The target is a CsbD-like domain-containing protein.

Target sequence: MSIGDKAEKLGGKIKEGVGKLTDNERLEHEGKADQTKADMREAAEEAGKSVKEAGDRVLGSVQDAKRDRH

Starting minibinder sequence: HSPYDEFFASPKRQRLIREIASDILEFYRENGGDTAYVHVKAIFREFIRLMGKRPLVLDIIRRIAEDLKNSDSPDAQRAARMLEAIARDLQ

Here is the predicted structure of the unmutated complex.
Amino acid sequence: MSIGDKAEKLGGKIKEGVGKLTDNERLEHEGKADQTKADMREAAEEAGKSVKEAGDRVLGSVQDAKRDRH
Amino acid sequence: HSPYDEFFASPKRQRLIREIASDILEFYRENGGDTAYVHVKAIFREFIRLMGKRPLVLDIIRRIAEDLKNSDSPDAQRAARMLEAIARDLQ
Repeated sequence: MSIGDKAEKLGGKIKEGVGKLTDNERLEHEGKADQTKADMREAAEEAGKSVKEAGDRVLGSVQDAKRDRH
Repeated sequence: HSPYDEFFASPKRQRLIREIASDILEFYRENGGDTAYVHVKAIFREFIRLMGKRPLVLDIIRRIAEDLKNSDSPDAQRAARMLEAIARDLQ
């Protein structure tokens, strides 16, 4: 997880906590949503790495199979 | 004395302060004090802007710092000092 993602998640955790402290359901739910957004960004980053790695393997295989020299 | 002493006397609110303190300490340990200072300060600055309740947000920061001071951990003591500095900088 990048530092930006970690900081966004911490901000959401603190927002959720402050919402609970002040009995503010909207702020609490926004804090939970912010945490989910940070987690989704991290998952998309991991999925992007996996797709890139799979794409590089496929591209390499196509180049290897393409005629005799790839 | 804080004008919020009675508000935060509740066991629920005291537990929530401890939970927030734990999250900040974890971030501090994972990323180092200089990085933690920059990001935690930015988070609380944004809360002051969004909520328009600077005295309450500053009081929350100070209570989190007090909770961390109750820990034996040197990291918790350093994180508490970081939060005190943030509260001063945001005042």

All structures and changes in binding described here are computed, not measured.

Design 1 mutates the starting binder, the first parent, from I to S at position 43 and F to W at position 47. Modelled with the target, it appears to be a far weaker binder. In the parent, these helix 3 residues cover the target's L10, G11, I14, K15 and V18. The variant has no reliable pose. Serine probably gives up hydrophobic packing and tryptophan may crowd the site, but their effects cannot be separated.

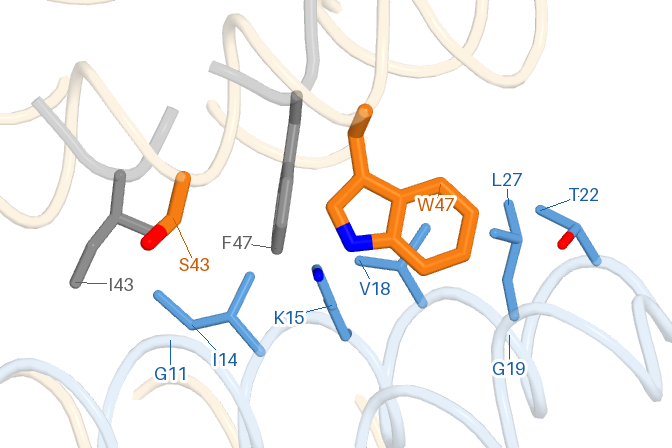
I to S at position 43 and F to W at position 47 are shown near target G11, I14 and V18, with old side chains gray, new ones orange and target residues blue. Dashes in these pictures mark polar contacts in a single prediction; the text counts only contacts that most of the models share.

Design 2 changes H to L at position 39 and I to V at position 60. For predicted binding, the pair is highly detrimental. Position 39, on helix 3, still meets the target's I3 and A7, and position 60, on helix 4, still meets its L21. The contacts do not explain so large a loss.

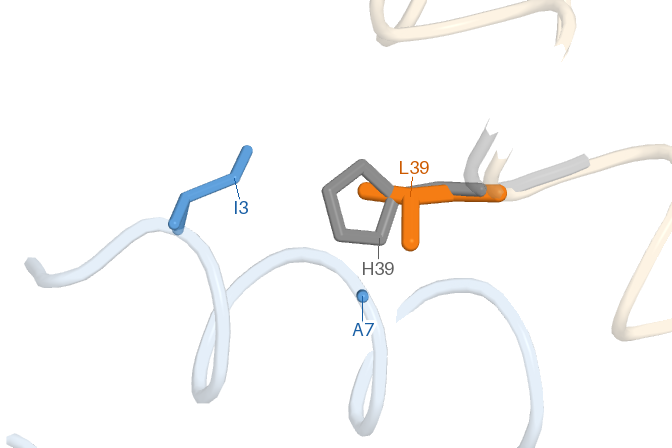
H to L at position 39 is shown beside target I3 and A7.

Design 3 changes K to R at position 12 and L to H at position 16, both on helix 2. The model says this strengthens the interface. R12 keeps the salt bridge to target D23 and adds a hydrogen bond to the backbone of target K20, while H16 rests on target K20 and L21 as leucine does. Arginine's several hydrogen bond donors may let it serve both partners, though it is not tested alone. This design becomes the parent.

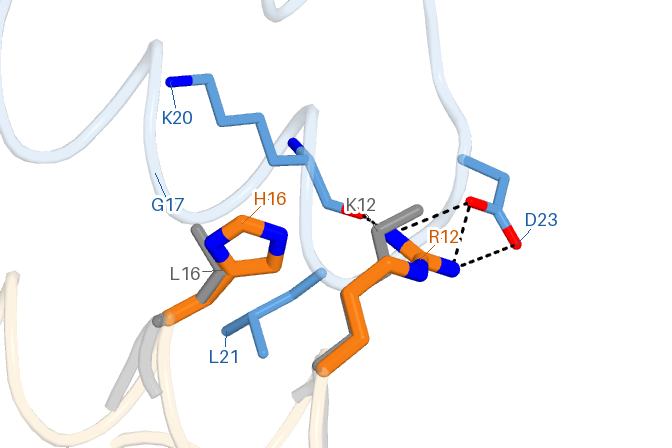
K to R at position 12 and L to H at position 16 are shown with target K20, L21 and D23.

Design 4 changes I to Y at position 20 and F to D at position 27. After these helix 2 mutations, predicted affinity is far lower. The parent's I20 lies against target I14 and G17, and its F27 spans target I3, K6, A7 and L10. The variant cannot be placed with confidence. Plausibly, a carboxylate suits that largely nonpolar patch poorly, and tyrosine is too bulky for the close approach at the glycine.

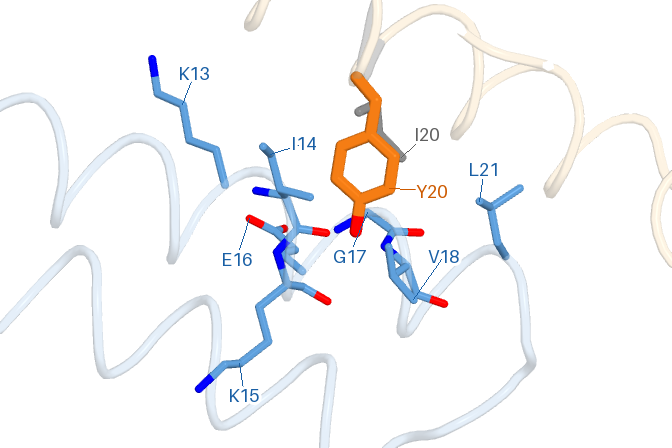
I to Y at position 20 is laid onto the parent's pose near target I14, G17 and V18.

Design 5 changes H to L at position 16 and D to T at position 23. The computed verdict is that binding worsens. L16 retains target K20 and L21, and T23, also on helix 2, retains target K13. Elsewhere, the binder's H39 loses target I3. The preserved contacts at the mutated sites offer no clear cause.

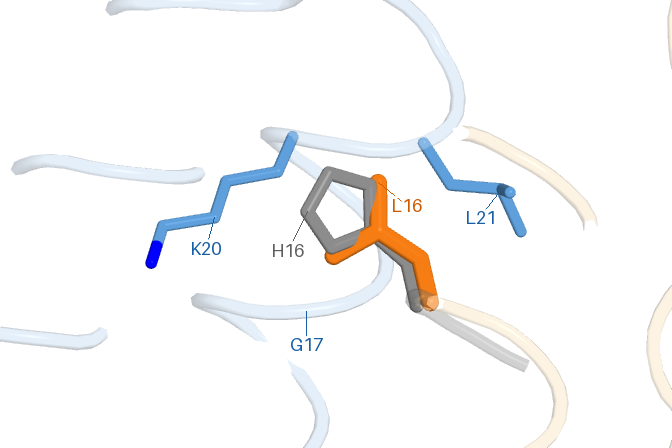
H to L at position 16 is shown with target G17, K20 and L21.

Design 6 pairs H to L at position 16 with D to S at position 23, and the binder is now expected to bind less readily. L16 again keeps its partners, but S23 only grazes target L10 and K13, whereas aspartate sits against that lysine. Thinner contact may contribute, although the mutation shared with design 5 could also matter.

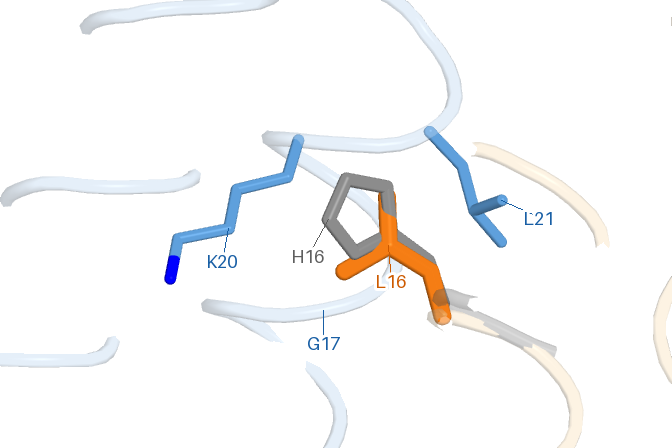
H to L at position 16 appears beside target K20 and L21.

Design 7 changes H to I at position 39 and L to W at position 50, both on helix 3. In the modelled complex, it seems a weaker binder. I39 keeps target I3 and A7, and W50 reaches target L27 and E30, where leucine has no stable contact. However, the binder's F27 loses target A7, so the added bulk may shift the fit at the other end of the interface.

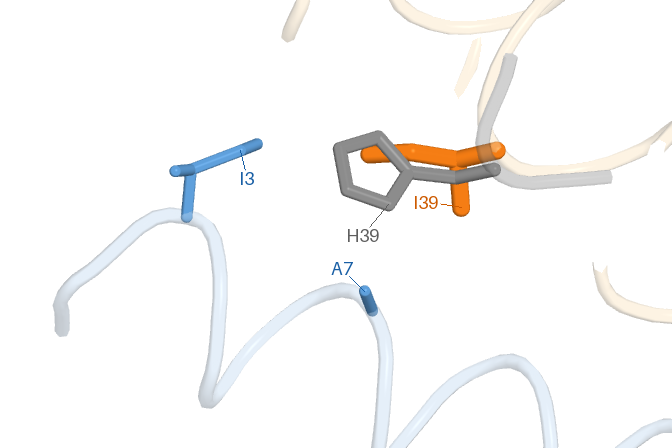
H to I at position 39 is shown with target I3 and A7.

Design 8 changes I to R at position 24 and F to M at position 47. The combination is predicted to be very harmful to binding. In the parent, both residues press on target I14, from helices 2 and 3 respectively, and F47 also meets target K15 and V18. No dependable pose emerges. Burying arginine's charge against an isoleucine is a likely cost, with methionine's share unknown.

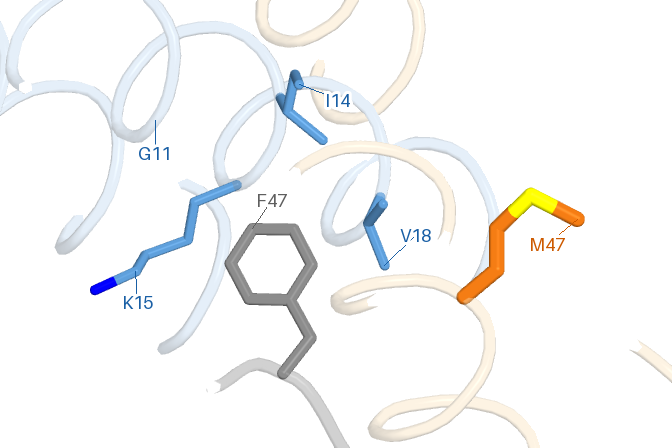
F to M at position 47 is laid onto the parent's pose near target I14, K15 and V18.

Design 9 changes F to V at position 47 and A to G at position 80. According to the model, the interface becomes stronger. V47 only brushes target I14, K15 and V18, which phenylalanine contacts firmly, along with target L27. Nearby, the binder's L50 gains target K15 and L27, and its M51 gains target T22, though its H39 loses target I3. A smaller residue may let this end of helix 3 settle closer. Position 80, on helix 5, has no lasting target contact before or after, but an indirect effect is possible. Both mutations pass into the new parent.

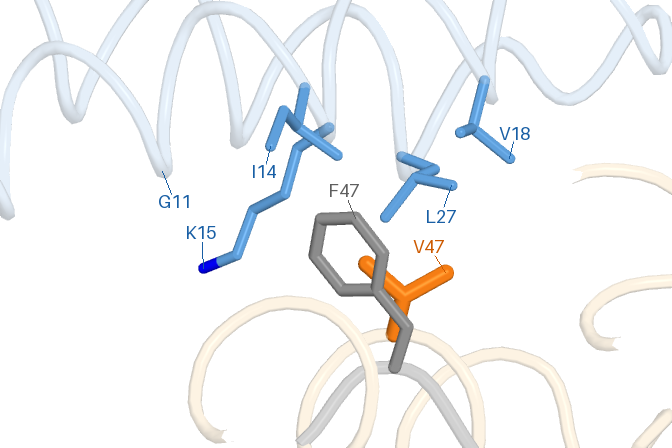
F to V at position 47 is shown with target I14, K15, V18 and L27.

Design 10 changes H to D at position 16 and I to Y at position 20. Computed affinity is then much lower. D16 lets go of target K20 and L21. Y20 stays on target G17 and hydrogen bonds to its backbone, but drops the parent's contact with target V18. The binder's R12 loses its salt bridge and backbone hydrogen bond, and its R13 loses a hydrogen bond to the backbone of target L21. Damage to this network seems to outweigh gains elsewhere, such as binder F7 reaching target L21.

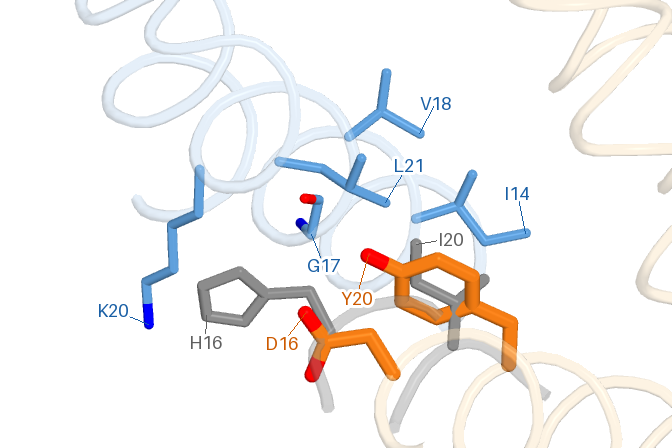
H to D at position 16 and I to Y at position 20 are shown with target G17, V18, K20 and L21.

Design 11 changes A to R at position 9 and H to L at position 16. Predicted binding holds steady. Position 9, on helix 1, engages the target in neither form. L16 keeps target K20 and L21, and the binder's V47 settles onto target V18. Unless R9 masks a loss, histidine at 16 appears dispensable in this parent.

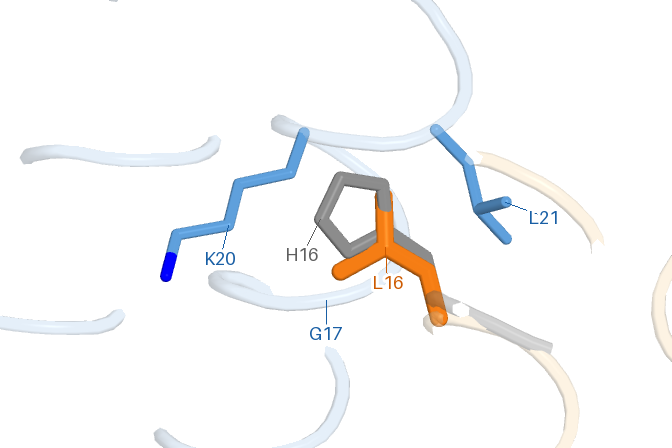
H to L at position 16 is drawn next to target G17, K20 and L21.

Design 12 carries I to L at position 17 and L to M at position 56, and is expected to bind about as before. L17, on helix 2, preserves the contact with target L21. M56, on helix 4, firms up a faint contact with target T22, while the binder's I60 loses target V18. These conservative hydrophobic swaps seem to trade one small contact for another.

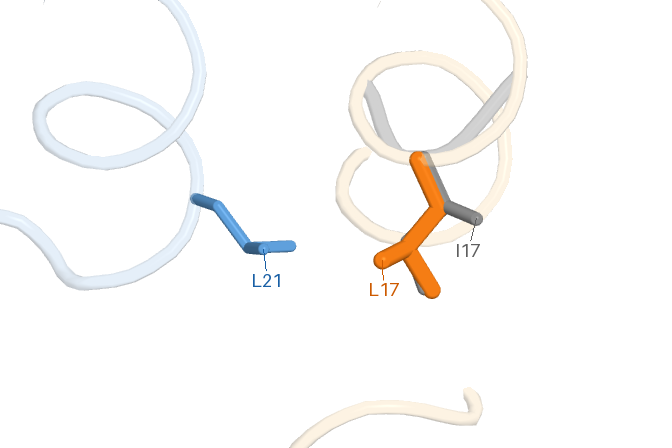
I to L at position 17 is shown against target L21.

Design 13 changes F to M at position 8 and H to F at position 39. Modelled in complex, it looks no different as a binder. M8, on helix 1, takes over the contact with target L21, and F39 adds target I3 to the existing contact with A7. A flat ring may mimic histidine better than leucine or isoleucine does, though the partner mutations and parents differ.

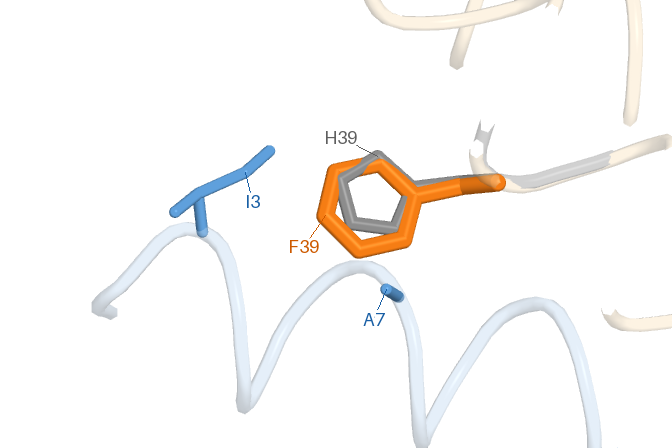
H to F at position 39 is shown near target I3 and A7.

Design 14 changes I to L at position 20 and V to L at position 47. For computed binding, the pair is neutral. L20 keeps target G17 and exchanges target V18 for I14, while L47 sits more firmly on target V18 and L27. The binder's L50 and M51 lose the contacts gained in design 9, although M51 picks up target V18 and H39 regains target I3. Packing appears redistributed without net benefit.

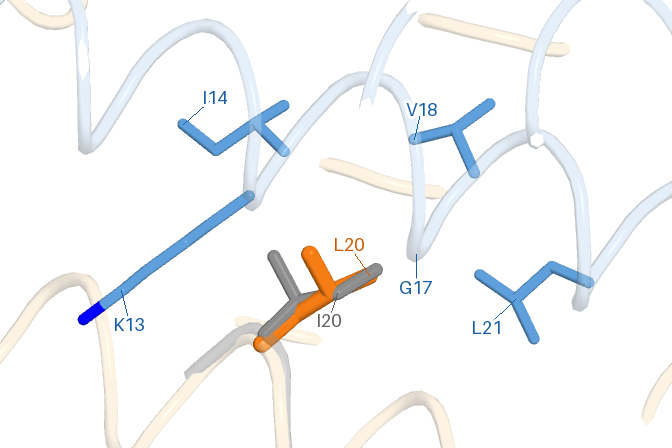
I to L at position 20 is shown with target I14, G17 and V18.

Design 15 changes D to T at position 23 and L to R at position 50. The model leaves the interface about as strong as the parent's. T23 stays on target K13. R50 replaces packing against target K15 and L27 with a salt bridge to target E30, but also approaches the positive charge of target R26. Repulsion and lost packing may cancel the attraction.

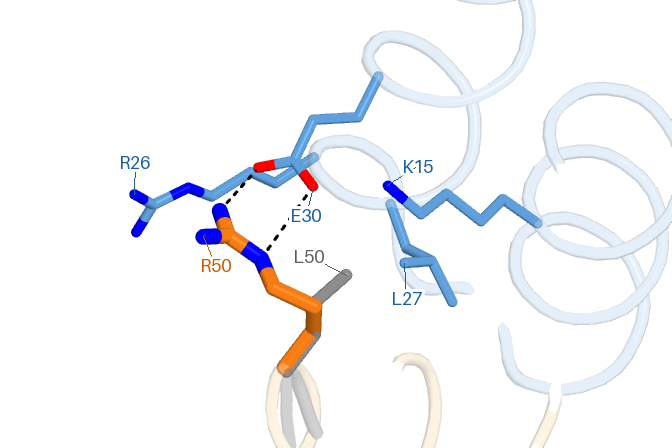
L to R at position 50 is shown with target K15, R26, L27 and E30.

Design 16 changes I to L at both position 20 and position 60. Predicted affinity stays about the same. L20 again moves from target V18 to I14, and L60 keeps target V18 and L21. The binder's H39 and V47 gain target I3 and V18 respectively, while its L50 loses target K15. Both sites appear to accept either isomer.

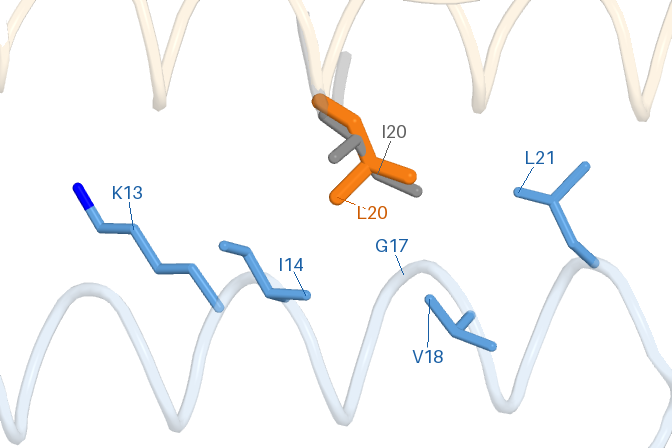
I to L at position 20 is drawn among target I14, G17, V18 and L21.

Design 17 changes F to S at position 7 and D to Y at position 23. The modelled verdict is essentially unchanged binding. S7, on helix 1, gives up only glancing contacts with target L21 and T22. Y23 lies against target K13 as aspartate does, and the binder's L50 gains target E30. A negative charge at position 23 therefore seems unnecessary in this parent.

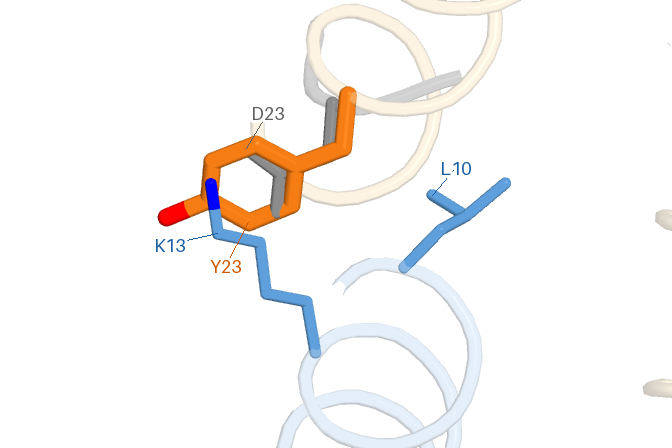
D to Y at position 23 is shown with target L10 and K13.

Design 18 carries E to Y at position 26 and N to Y at position 31, both on helix 2, and is predicted to bind about as readily as the parent. Position 26 remains without a stable target contact. Y31 keeps target I3 and adds K6, but the binder's F27 and T35 both lose I3, suggesting that the ring merely takes over from its neighbours.

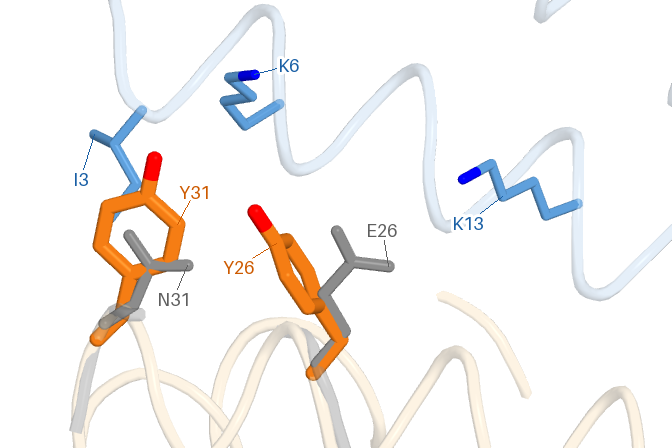
E to Y at position 26 and N to Y at position 31 are shown with target I3, K6 and K13.

The best overall is design 9, predicted to bind far better than the starting binder and with a confidently modelled interface. It carries K to R at position 12, L to H at position 16, F to V at position 47 and A to G at position 80.

Final sequence: HSPYDEFFASPRRQRHIREIASDILEFYRENGGDTAYVHVKAIFREVIRLMGKRPLVLDIIRRIAEDLKNSDSPDAQRAGRMLEAIARDLQ

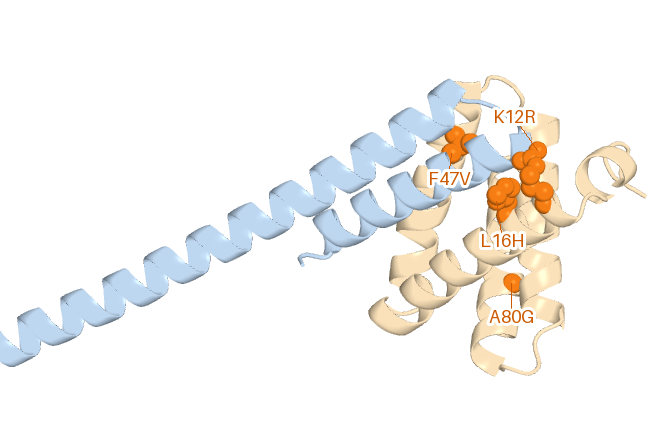
The final complex is shown with the target pale blue, the binder pale orange and the side chains that differ from the start as orange spheres.

The predictions favor a hydrophobic face on binder helices 2 and 3 that follows the target from I3 to L21. On the binder, aromatic F27 covers the stretch from target I3 to L10, while nonpolar I24, I43 and F44 gather around target I14. Position 20 suits isoleucine or leucine opposite target G17, and nonpolar residues at 8, 17 and 60 surround target L21. Valine or leucine is favored at 47, and with valine the binder's L50 and M51 reach target L27. Polar contacts complete the interface, with arginines at 12 and 13 engaging target D23 and the backbone of target K20 and L21. In the final parent, position 16 accepts histidine or leucine, 39 accepts histidine or phenylalanine, and 23 is fairly permissive.

Because every design pairs mutations, the cautions are inferences. The predictions argue against charged or small polar residues at binder positions 24, 27 and 43, tyrosine at 20, tryptophan at 47, aspartate at 16 and branched aliphatic residues at 39. They favor side chains that preserve their neighbours' packing, since an added contact often comes with a loss elsewhere and no gain in predicted binding.